Biochemist: One aspartate stands out at this site, set in a loop between another aspartate and a proline. It belongs to a TfoX/Sxy family protein from Rhodobacterales, possibly a single domain of it, and our binder is an antibody Fv.

The target sequence is MSLSDGDIAFAVDLFADLGALTTRKMFGGMCLYHDGTVFALQSSDGRLYLKTKDPIGLFDSQTDQFHNMPYYAVPEDLLDDPDAACAAARTALMALA

The starting heavy and light chains are VH: QVQLVQSGAEVKKPGSSVKVSCKASGGSINKIAISWVRQAPGQGLEWMGWIMQIYGKKNYAQKFQGRVIITADESSNTAYMELNSLKSEDTAVYYCAKRPSRTELGLPDVYGGIFAIWGQGTMVTVSS VL: DIVLTQTPLSLPVSLGDQASISCRSSQSIVYYLGIIALHWYLQKPGQSPKLLIYKVSDRASGVPDRFSGSGSGTDFTLKISRVEAEDLGVYFCSQKNQGSPLTFGAGTKLELK

Predicted complex (target, then binder):
């Protein structure tokens, strides 16, 4: 299973206001980078995850973890709210620095 | 500025279905969420779901899961809301709505659950 | 789900009166990044809702300064310092919390005595 063009466009457009975005396709999925720092993962089914050590602090919820990696699912609340999605990504990026 | 124009009023029998349209003008709705909200007579507002057509994304409120179908047609710049198995309790005005653009409220900001542009509403009356 | 309780349900006024409308939530309202996503709409007869106040206290474009919003936690208030005829209609509060669906109050009808 691999990402559709619609899945990829959604992920890029959702985080576009973050700026300095680059992407790298991996087998079936995609990673998103800001200024060379990976902050998000899109799995092969199109689902989005943010890289964080503290999903409860970031999302006020233990969302689904991508396997055993420090990537946690973006809540559905954020999928139609790019300003909030970008703000969450910035918070996650600041914590990784 | 985007404007949302909805289809006309409908009278339906219990057990039937209704499909309400919401046509946008003055800009594309393909990359933005179009939400559907209803208002029973003398009652408050109730969020039903949203669609983002170009991405193939949609989300339904739990209360309407299984009865509501929200779709859109890219070529006509139109969103649709279909509600099945109608009951008298479904008598309401149905609105489509969108969140504000940055130019509508000024500076970029996090708002949460906000609607700045509304269609004119479509009255759906369910009676025997 | 978060229930918003508005009081009063009907508020009869004379033009020029001060009006105060309460919106009480069943639990504290917090959206992502600590934003309080509590908004107010005015619906005039036969019209769709119009955004009036957002994020508790910020006036939408074109809303006169006789409208003010305040509150925190579970208790929120919309005030109109001097009611004009154009202010008559039904006022709704709405909220969005992390992980909960968007909900609305039942409305407060501002009407002439």

How should I read the comparisons?

Structural biologist: Every structure and binding verdict here comes from computation, not experiment. Numbering runs sequentially along each chain. Each variant is built on and compared with the template, the best design so far.

Biochemist: What does heavy D109E, in CDR-H3, do?

Structural biologist: Computed binding is essentially unchanged, so the template stays. Aspartate and glutamate both only graze target Asp83, and the extra reach finds no new partner.

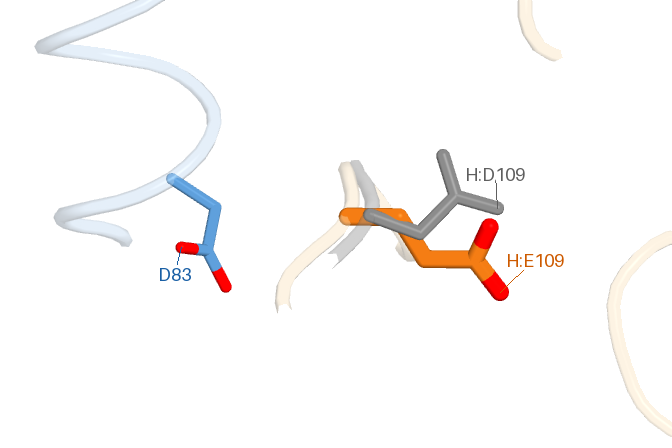
Heavy D109E beside target Asp83, with the old side chain gray, the new one orange and the target's residues blue. Throughout, dashed lines are the polar contacts of just the one model drawn; the text goes by what most predictions agree on, which may be fewer bonds.

Biochemist: And light Q98L, in CDR-L3?

Structural biologist: It is predicted to bind more tightly and becomes the template. Glutamine rests against target Asp60, whereas leucine lies against target Asp77, near Phe59 and Leu78, a neighbourhood that plausibly suits a nonpolar side chain. Light Tyr32 also rearranges, trading its hydrogen bond to target Asp77 for one to the backbone of target Leu58.

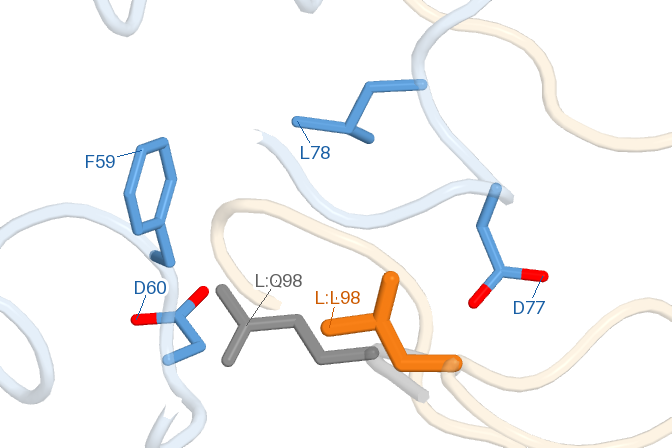
Light Q98L with target Phe59, Asp60, Asp77 and Leu78.

Biochemist: What about heavy V110G, in CDR-H3?

Structural biologist: It ranks lower and is dropped. Valine sits against target Asp83 and Ala84, which glycine merely skims. Heavy Gly112 gains a backbone hydrogen bond to target Asp81, but heavy Asp109 loses one to target Asp83, and light Tyr32 leaves target Phe59 and Ala84. In this setting the exchange seems unfavorable.

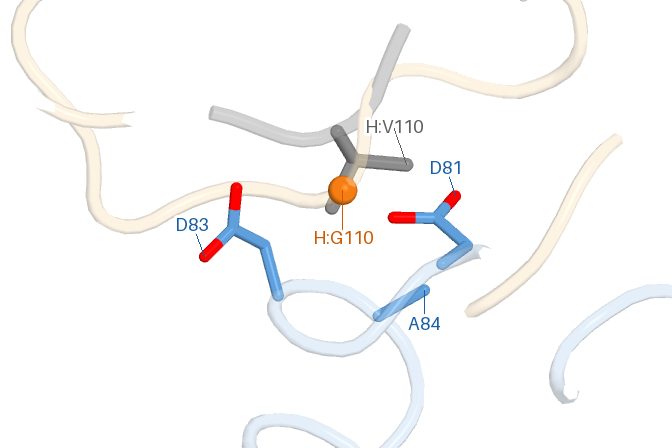
Heavy V110G with target Asp81, Asp83 and Ala84.

Biochemist: Suppose heavy V110G comes with heavy Y111E.

Structural biologist: The pair underperforms in silico and is not kept. The valine's contacts fade again, and where tyrosine only brushes target Asp81, glutamate brings a negative charge near target Asp83. Repulsion is plausible, but the glycine ranks lower by itself, so the glutamate's share is unclear.

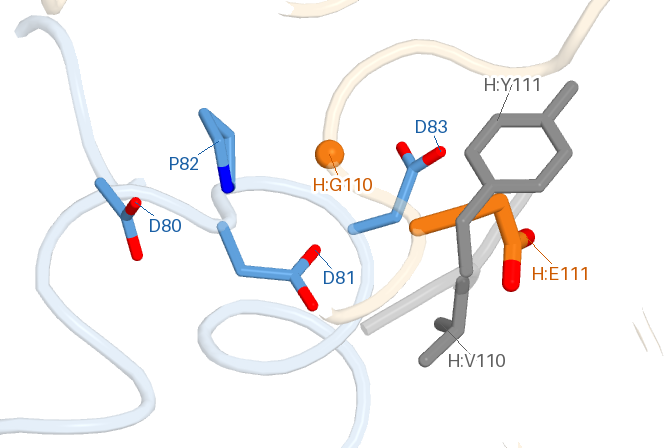
Heavy V110G and Y111E near target Asp80, Asp81 and Asp83, with the old binder laid onto the new pose.

Biochemist: How does heavy Y111F fare?

Structural biologist: Computed binding goes down, so tyrosine stays. Phenylalanine actually makes fuller contact, settling against target Asp83 and Ala84. However, heavy Asp109 loses its backbone hydrogen bond to target Asp83, and heavy Val110 slips off the same residue. The ring may gain its place at its neighbours' expense.

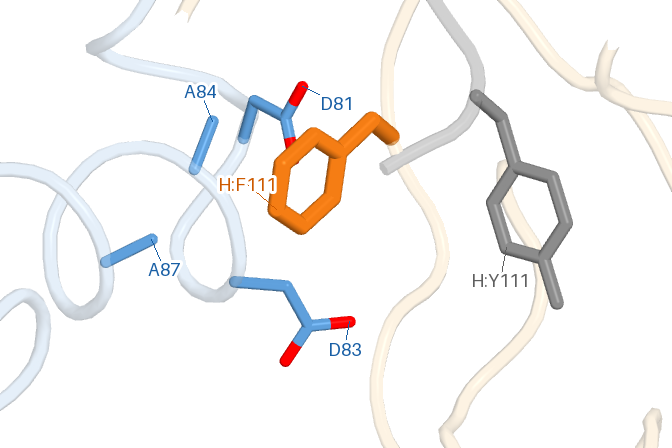
Heavy Y111F with target Asp81, Asp83, Ala84 and Ala87.

Biochemist: What of heavy G112K together with light N97D?

Structural biologist: The variant ranks far lower and is discarded. In the template, heavy Gly112 lies at the edge of target Asp81, and light Asn97 at the edge of target Asp77. The new complex cannot be modelled reliably, so crowding by lysine and repulsion of the added aspartate are only guesses.

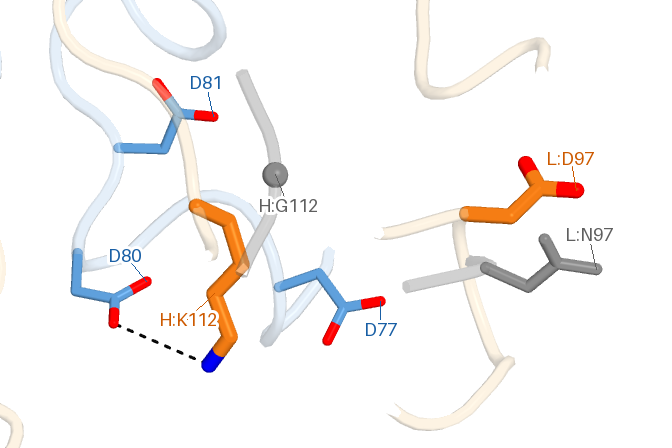
Heavy G112K and light N97D with target Asp77, Asp80 and Asp81.

Biochemist: And heavy R99W, in CDR-H3?

Structural biologist: It is predicted to bind much more weakly, so arginine stays. Arginine forms a salt bridge with target Asp81, the loop aspartate you point out, and a hydrogen bond to the backbone of target Asp80. No trustworthy arrangement emerges with tryptophan, which is bulky and neutral and presumably cannot replace that charge pairing.

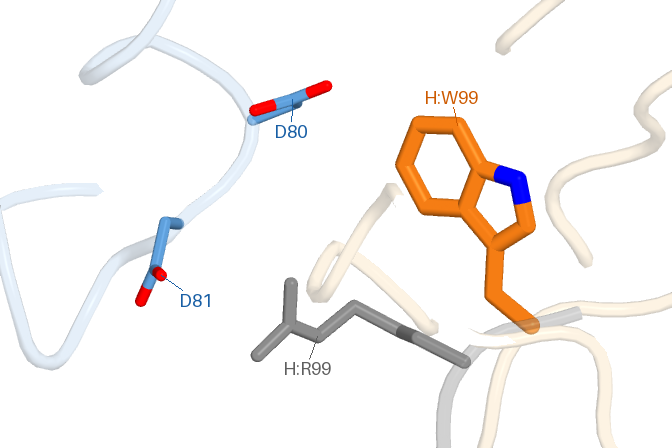
Heavy R99W with target Asp80 and Asp81.

Biochemist: What happens with heavy V110G plus light Y32V, in CDR-L1?

Structural biologist: Computed binding goes up sharply, and both substitutions enter the template. Light Tyr32 spreads across target Phe59, Asp60, Leu78, Ala84 and Ala88 and hydrogen-bonds to the Leu58 backbone. Valine keeps just the nonpolar Leu78 and Ala84. Heavy Gly110 again makes only faint contact, while heavy Gly112 gains its backbone bond to target Asp81.

Since V110G alone ranks lower, the gain probably comes from Y32V or from the pairing. Smaller side chains may let the loops seat better.

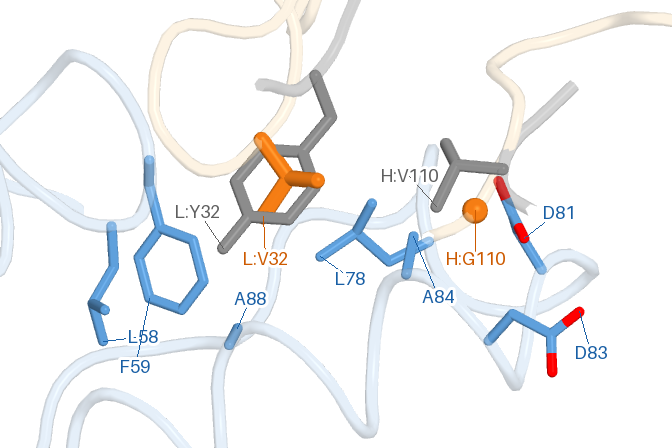
Light Y32V and heavy V110G with target Leu58, Phe59, Leu78, Asp81, Asp83, Ala84 and Ala88.

Biochemist: How about heavy G112R?

Structural biologist: It ranks far lower and is set aside. The template's glycine hydrogen-bonds to target Asp81 through its backbone, while the arginine variant has no dependable placement. A positive charge looks attractive beside aspartates, but this result and the lysine variant suggest there is little room for a long side chain.

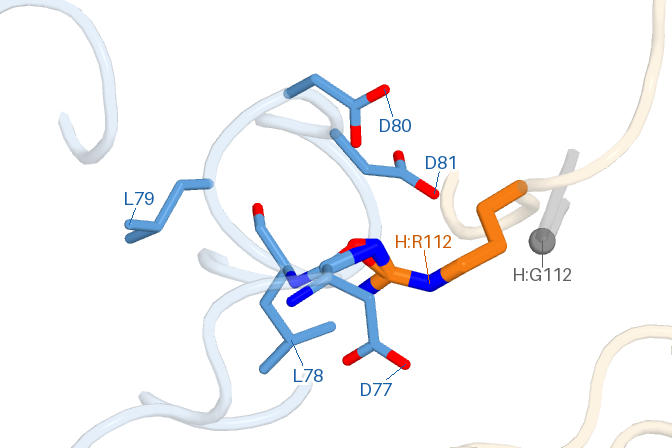
Heavy G112R beside the target stretch from Asp77 to Asp81.

Biochemist: And heavy I32Y, in CDR-H1, with heavy Y111E?

Structural biologist: Together they are predicted to bind more weakly, and neither is kept. Heavy position 32 makes no lasting target contact with either residue. Heavy Glu111 gains a backbone hydrogen bond to target Asp81, which the tyrosine only grazes, but puts like charges close together. Repulsion is again a suspect, though this substitution is not isolated.

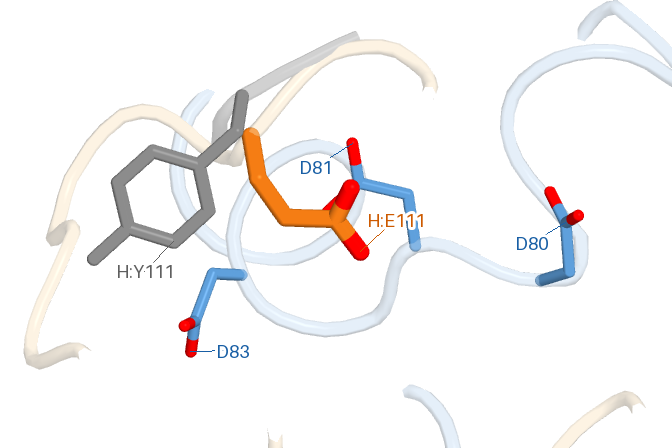
Heavy Y111E with target Asp80, Asp81 and Asp83.

Biochemist: What does heavy A33N, in CDR-H1, do?

Structural biologist: It underperforms badly in silico, so alanine remains. Both residues hardly reach target Asp80, and that contact explains little. Nearby, though, heavy Lys31 loses its salt bridge to target Asp13, so the larger side chain may disturb the loop.

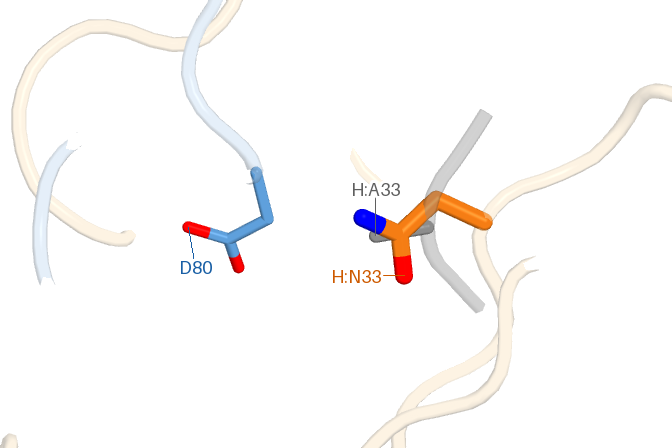
Heavy A33N beside target Asp80.

Biochemist: What about light L98D?

Structural biologist: Computed binding goes down steeply, and leucine stays. In this template it nestles among target Phe59, Pro75, Asp77 and Leu78. Aspartate makes hydrogen bonds to target Ser61 and the Asp60 backbone, but leaves Phe59 and brings its charge close to Asp60. Light Gly99 also loses its backbone bond to target Asp77. The new bonds apparently cannot pay for placing an acid on this largely nonpolar patch.

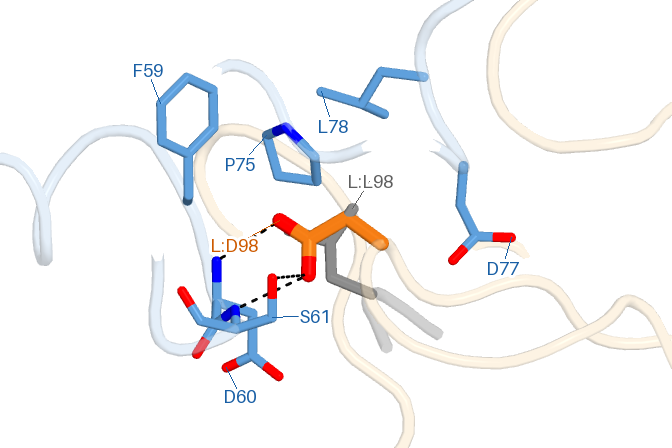
Light L98D with target Phe59, Asp60, Ser61, Pro75, Asp77 and Leu78.

Biochemist: And light L33N, in CDR-L1?

Structural biologist: That is predicted to bind much more weakly and is not adopted. Leucine fits against target Leu58, Ala87, Ala88 and Thr91, and its backbone hydrogen-bonds to that of Leu58. Asparagine offers only a hydrogen bond to target Thr91. Its size is similar, so the missing hydrophobic contact and backbone pairing probably account for the fall.

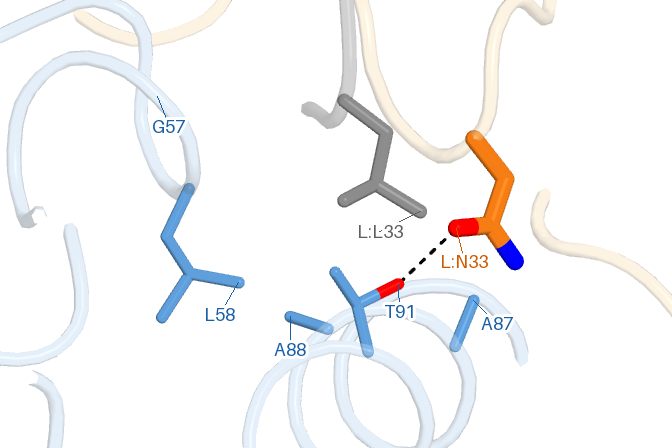
Light L33N with target Leu58, Ala87, Ala88 and Thr91.

Biochemist: How do heavy M52I, in CDR-H2, and heavy G110L fare together?

Structural biologist: They rank about level with the template, which stays. Methionine lies against target Phe10 and Asp80, while isoleucine only brushes them, and heavy Leu110 scarcely reaches target Asp83. New contacts elsewhere, including heavy Tyr111 with target Ala87 and light Val32 with target Ala88, may compensate.

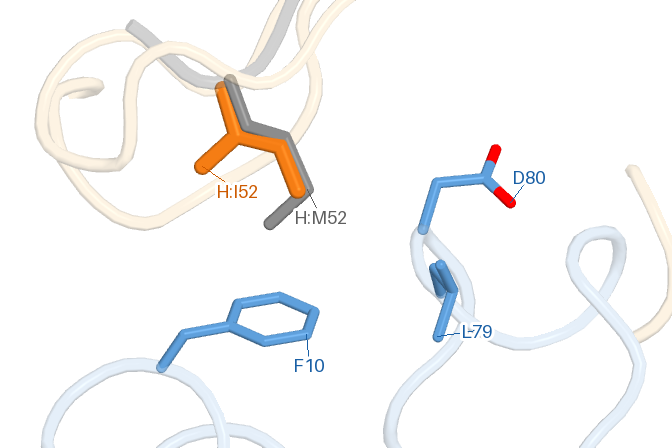
Heavy M52I with target Phe10, Leu79 and Asp80.

Biochemist: What of heavy G110K with light L98Y?

Structural biologist: The pair ranks far lower and is dropped. Lysine, like glycine, only skims target Asp83 and forms no salt bridge. Tyrosine keeps the leucine's partners and adds target Asp60, but light Leu33 loses both its packing and its backbone bond with target Leu58. The larger ring may displace CDR-L1, although either substitution could be responsible.

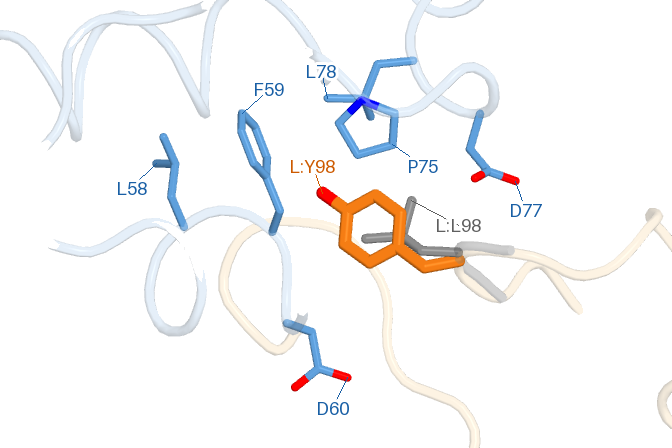
Light L98Y with target Leu58, Phe59, Asp60, Pro75, Asp77 and Leu78.

Biochemist: And heavy D109T with light Y31F, in CDR-L1?

Structural biologist: Computed binding goes down a long way, so neither is carried forward. Heavy position 109 stays marginal, near target Asp83. Light Phe31 still meets target Leu78 and Ala84, but lacks the hydroxyl with which tyrosine hydrogen-bonds to target Asp81. Light Leu33 also loses its backbone bond to target Leu58. The hydroxyl is a likely factor, though the two substitutions cannot be separated.

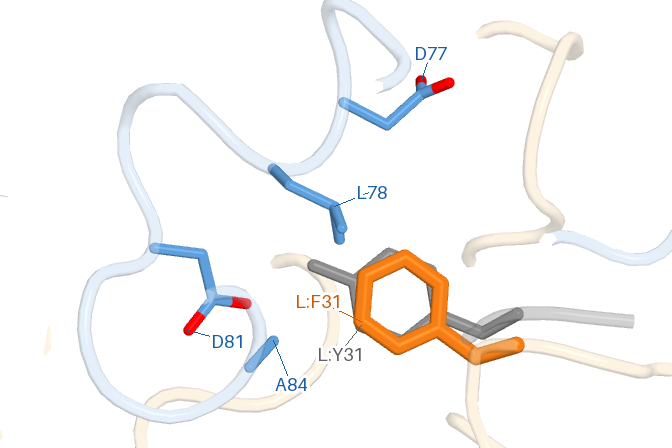
Light Y31F with target Asp77, Leu78, Asp81 and Ala84.

Biochemist: What happens with light A60L, in CDR-L2, and light N97S?

Structural biologist: The variant outperforms the template in silico and replaces it. Light position 60 has no persistent target contact before or after, and serine, like asparagine, only grazes target Asp77. Heavy Tyr111 gains contact with target Ala87, but the contacts do not really explain the improvement or tell the substitutions apart.

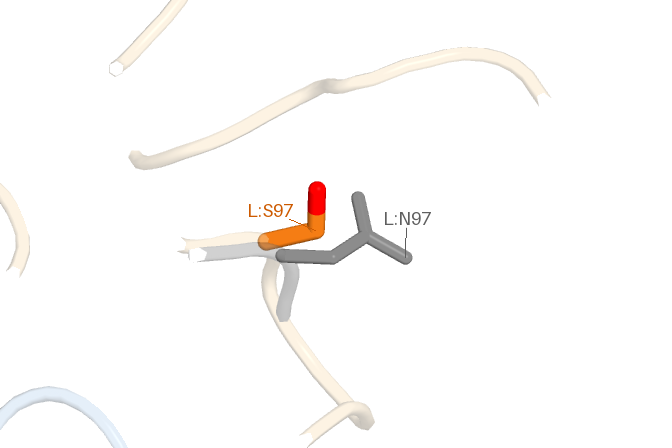
Light N97S, with no target residue close enough to be drawn.

Biochemist: Which design is best overall?

Structural biologist: That one, carrying heavy V110G and light Y32V, A60L, N97S and Q98L. It is predicted to bind much more tightly than the start, with a confidently modelled interface.

Its sequences are VH: QVQLVQSGAEVKKPGSSVKVSCKASGGSINKIAISWVRQAPGQGLEWMGWIMQIYGKKNYAQKFQGRVIITADESSNTAYMELNSLKSEDTAVYYCAKRPSRTELGLPDGYGGIFAIWGQGTMVTVSS VL: DIVLTQTPLSLPVSLGDQASISCRSSQSIVYVLGIIALHWYLQKPGQSPKLLIYKVSDRLSGVPDRFSGSGSGTDFTLKISRVEAEDLGVYFCSQKSLGSPLTFGAGTKLELK

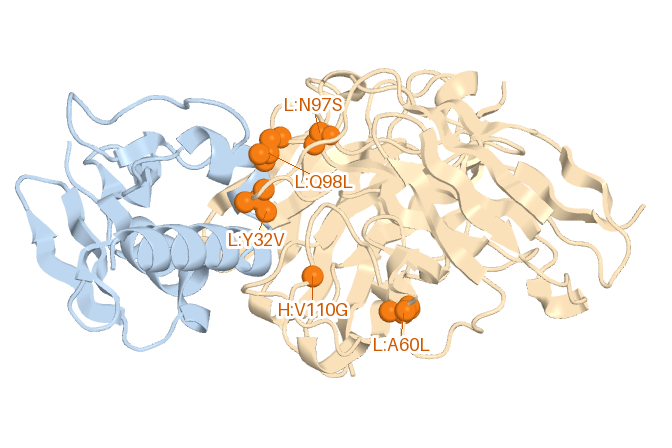
The whole final complex, with the target pale blue, the binder pale orange and side chains that differ from the start as orange spheres.

Biochemist: So what does this target want from a binder?

Structural biologist: The predictions favor positive or hydrogen-bonding partners for its aspartates. Target Asp81 takes a salt bridge from heavy Arg99 and hydrogen bonds from light Tyr31 and the heavy Gly112 backbone. Heavy Lys31, heavy Arg102 and light Lys96 pair with target Asp13, Asp83 and Asp77, respectively, although those positions are never varied.

They also favor modestly sized aliphatic side chains on the nonpolar patches: light Leu33 against target Leu58 and Ala87, light Val32 against target Leu78 and Ala84, and light Leu98 against target Phe59 and Pro75. Heavy Met52 and Tyr55 cover target Phe10. Heavy position 111 does best as tyrosine, while glycine at heavy 110 is favored only alongside light Val32.

The models argue against acids at light 98 and probably heavy 111, a polar replacement for light Leu33, losing heavy Arg99, and enlarging heavy Ala33 or Gly112. Even on this acidic surface, added positive charge appears to need both room and a partner within reach.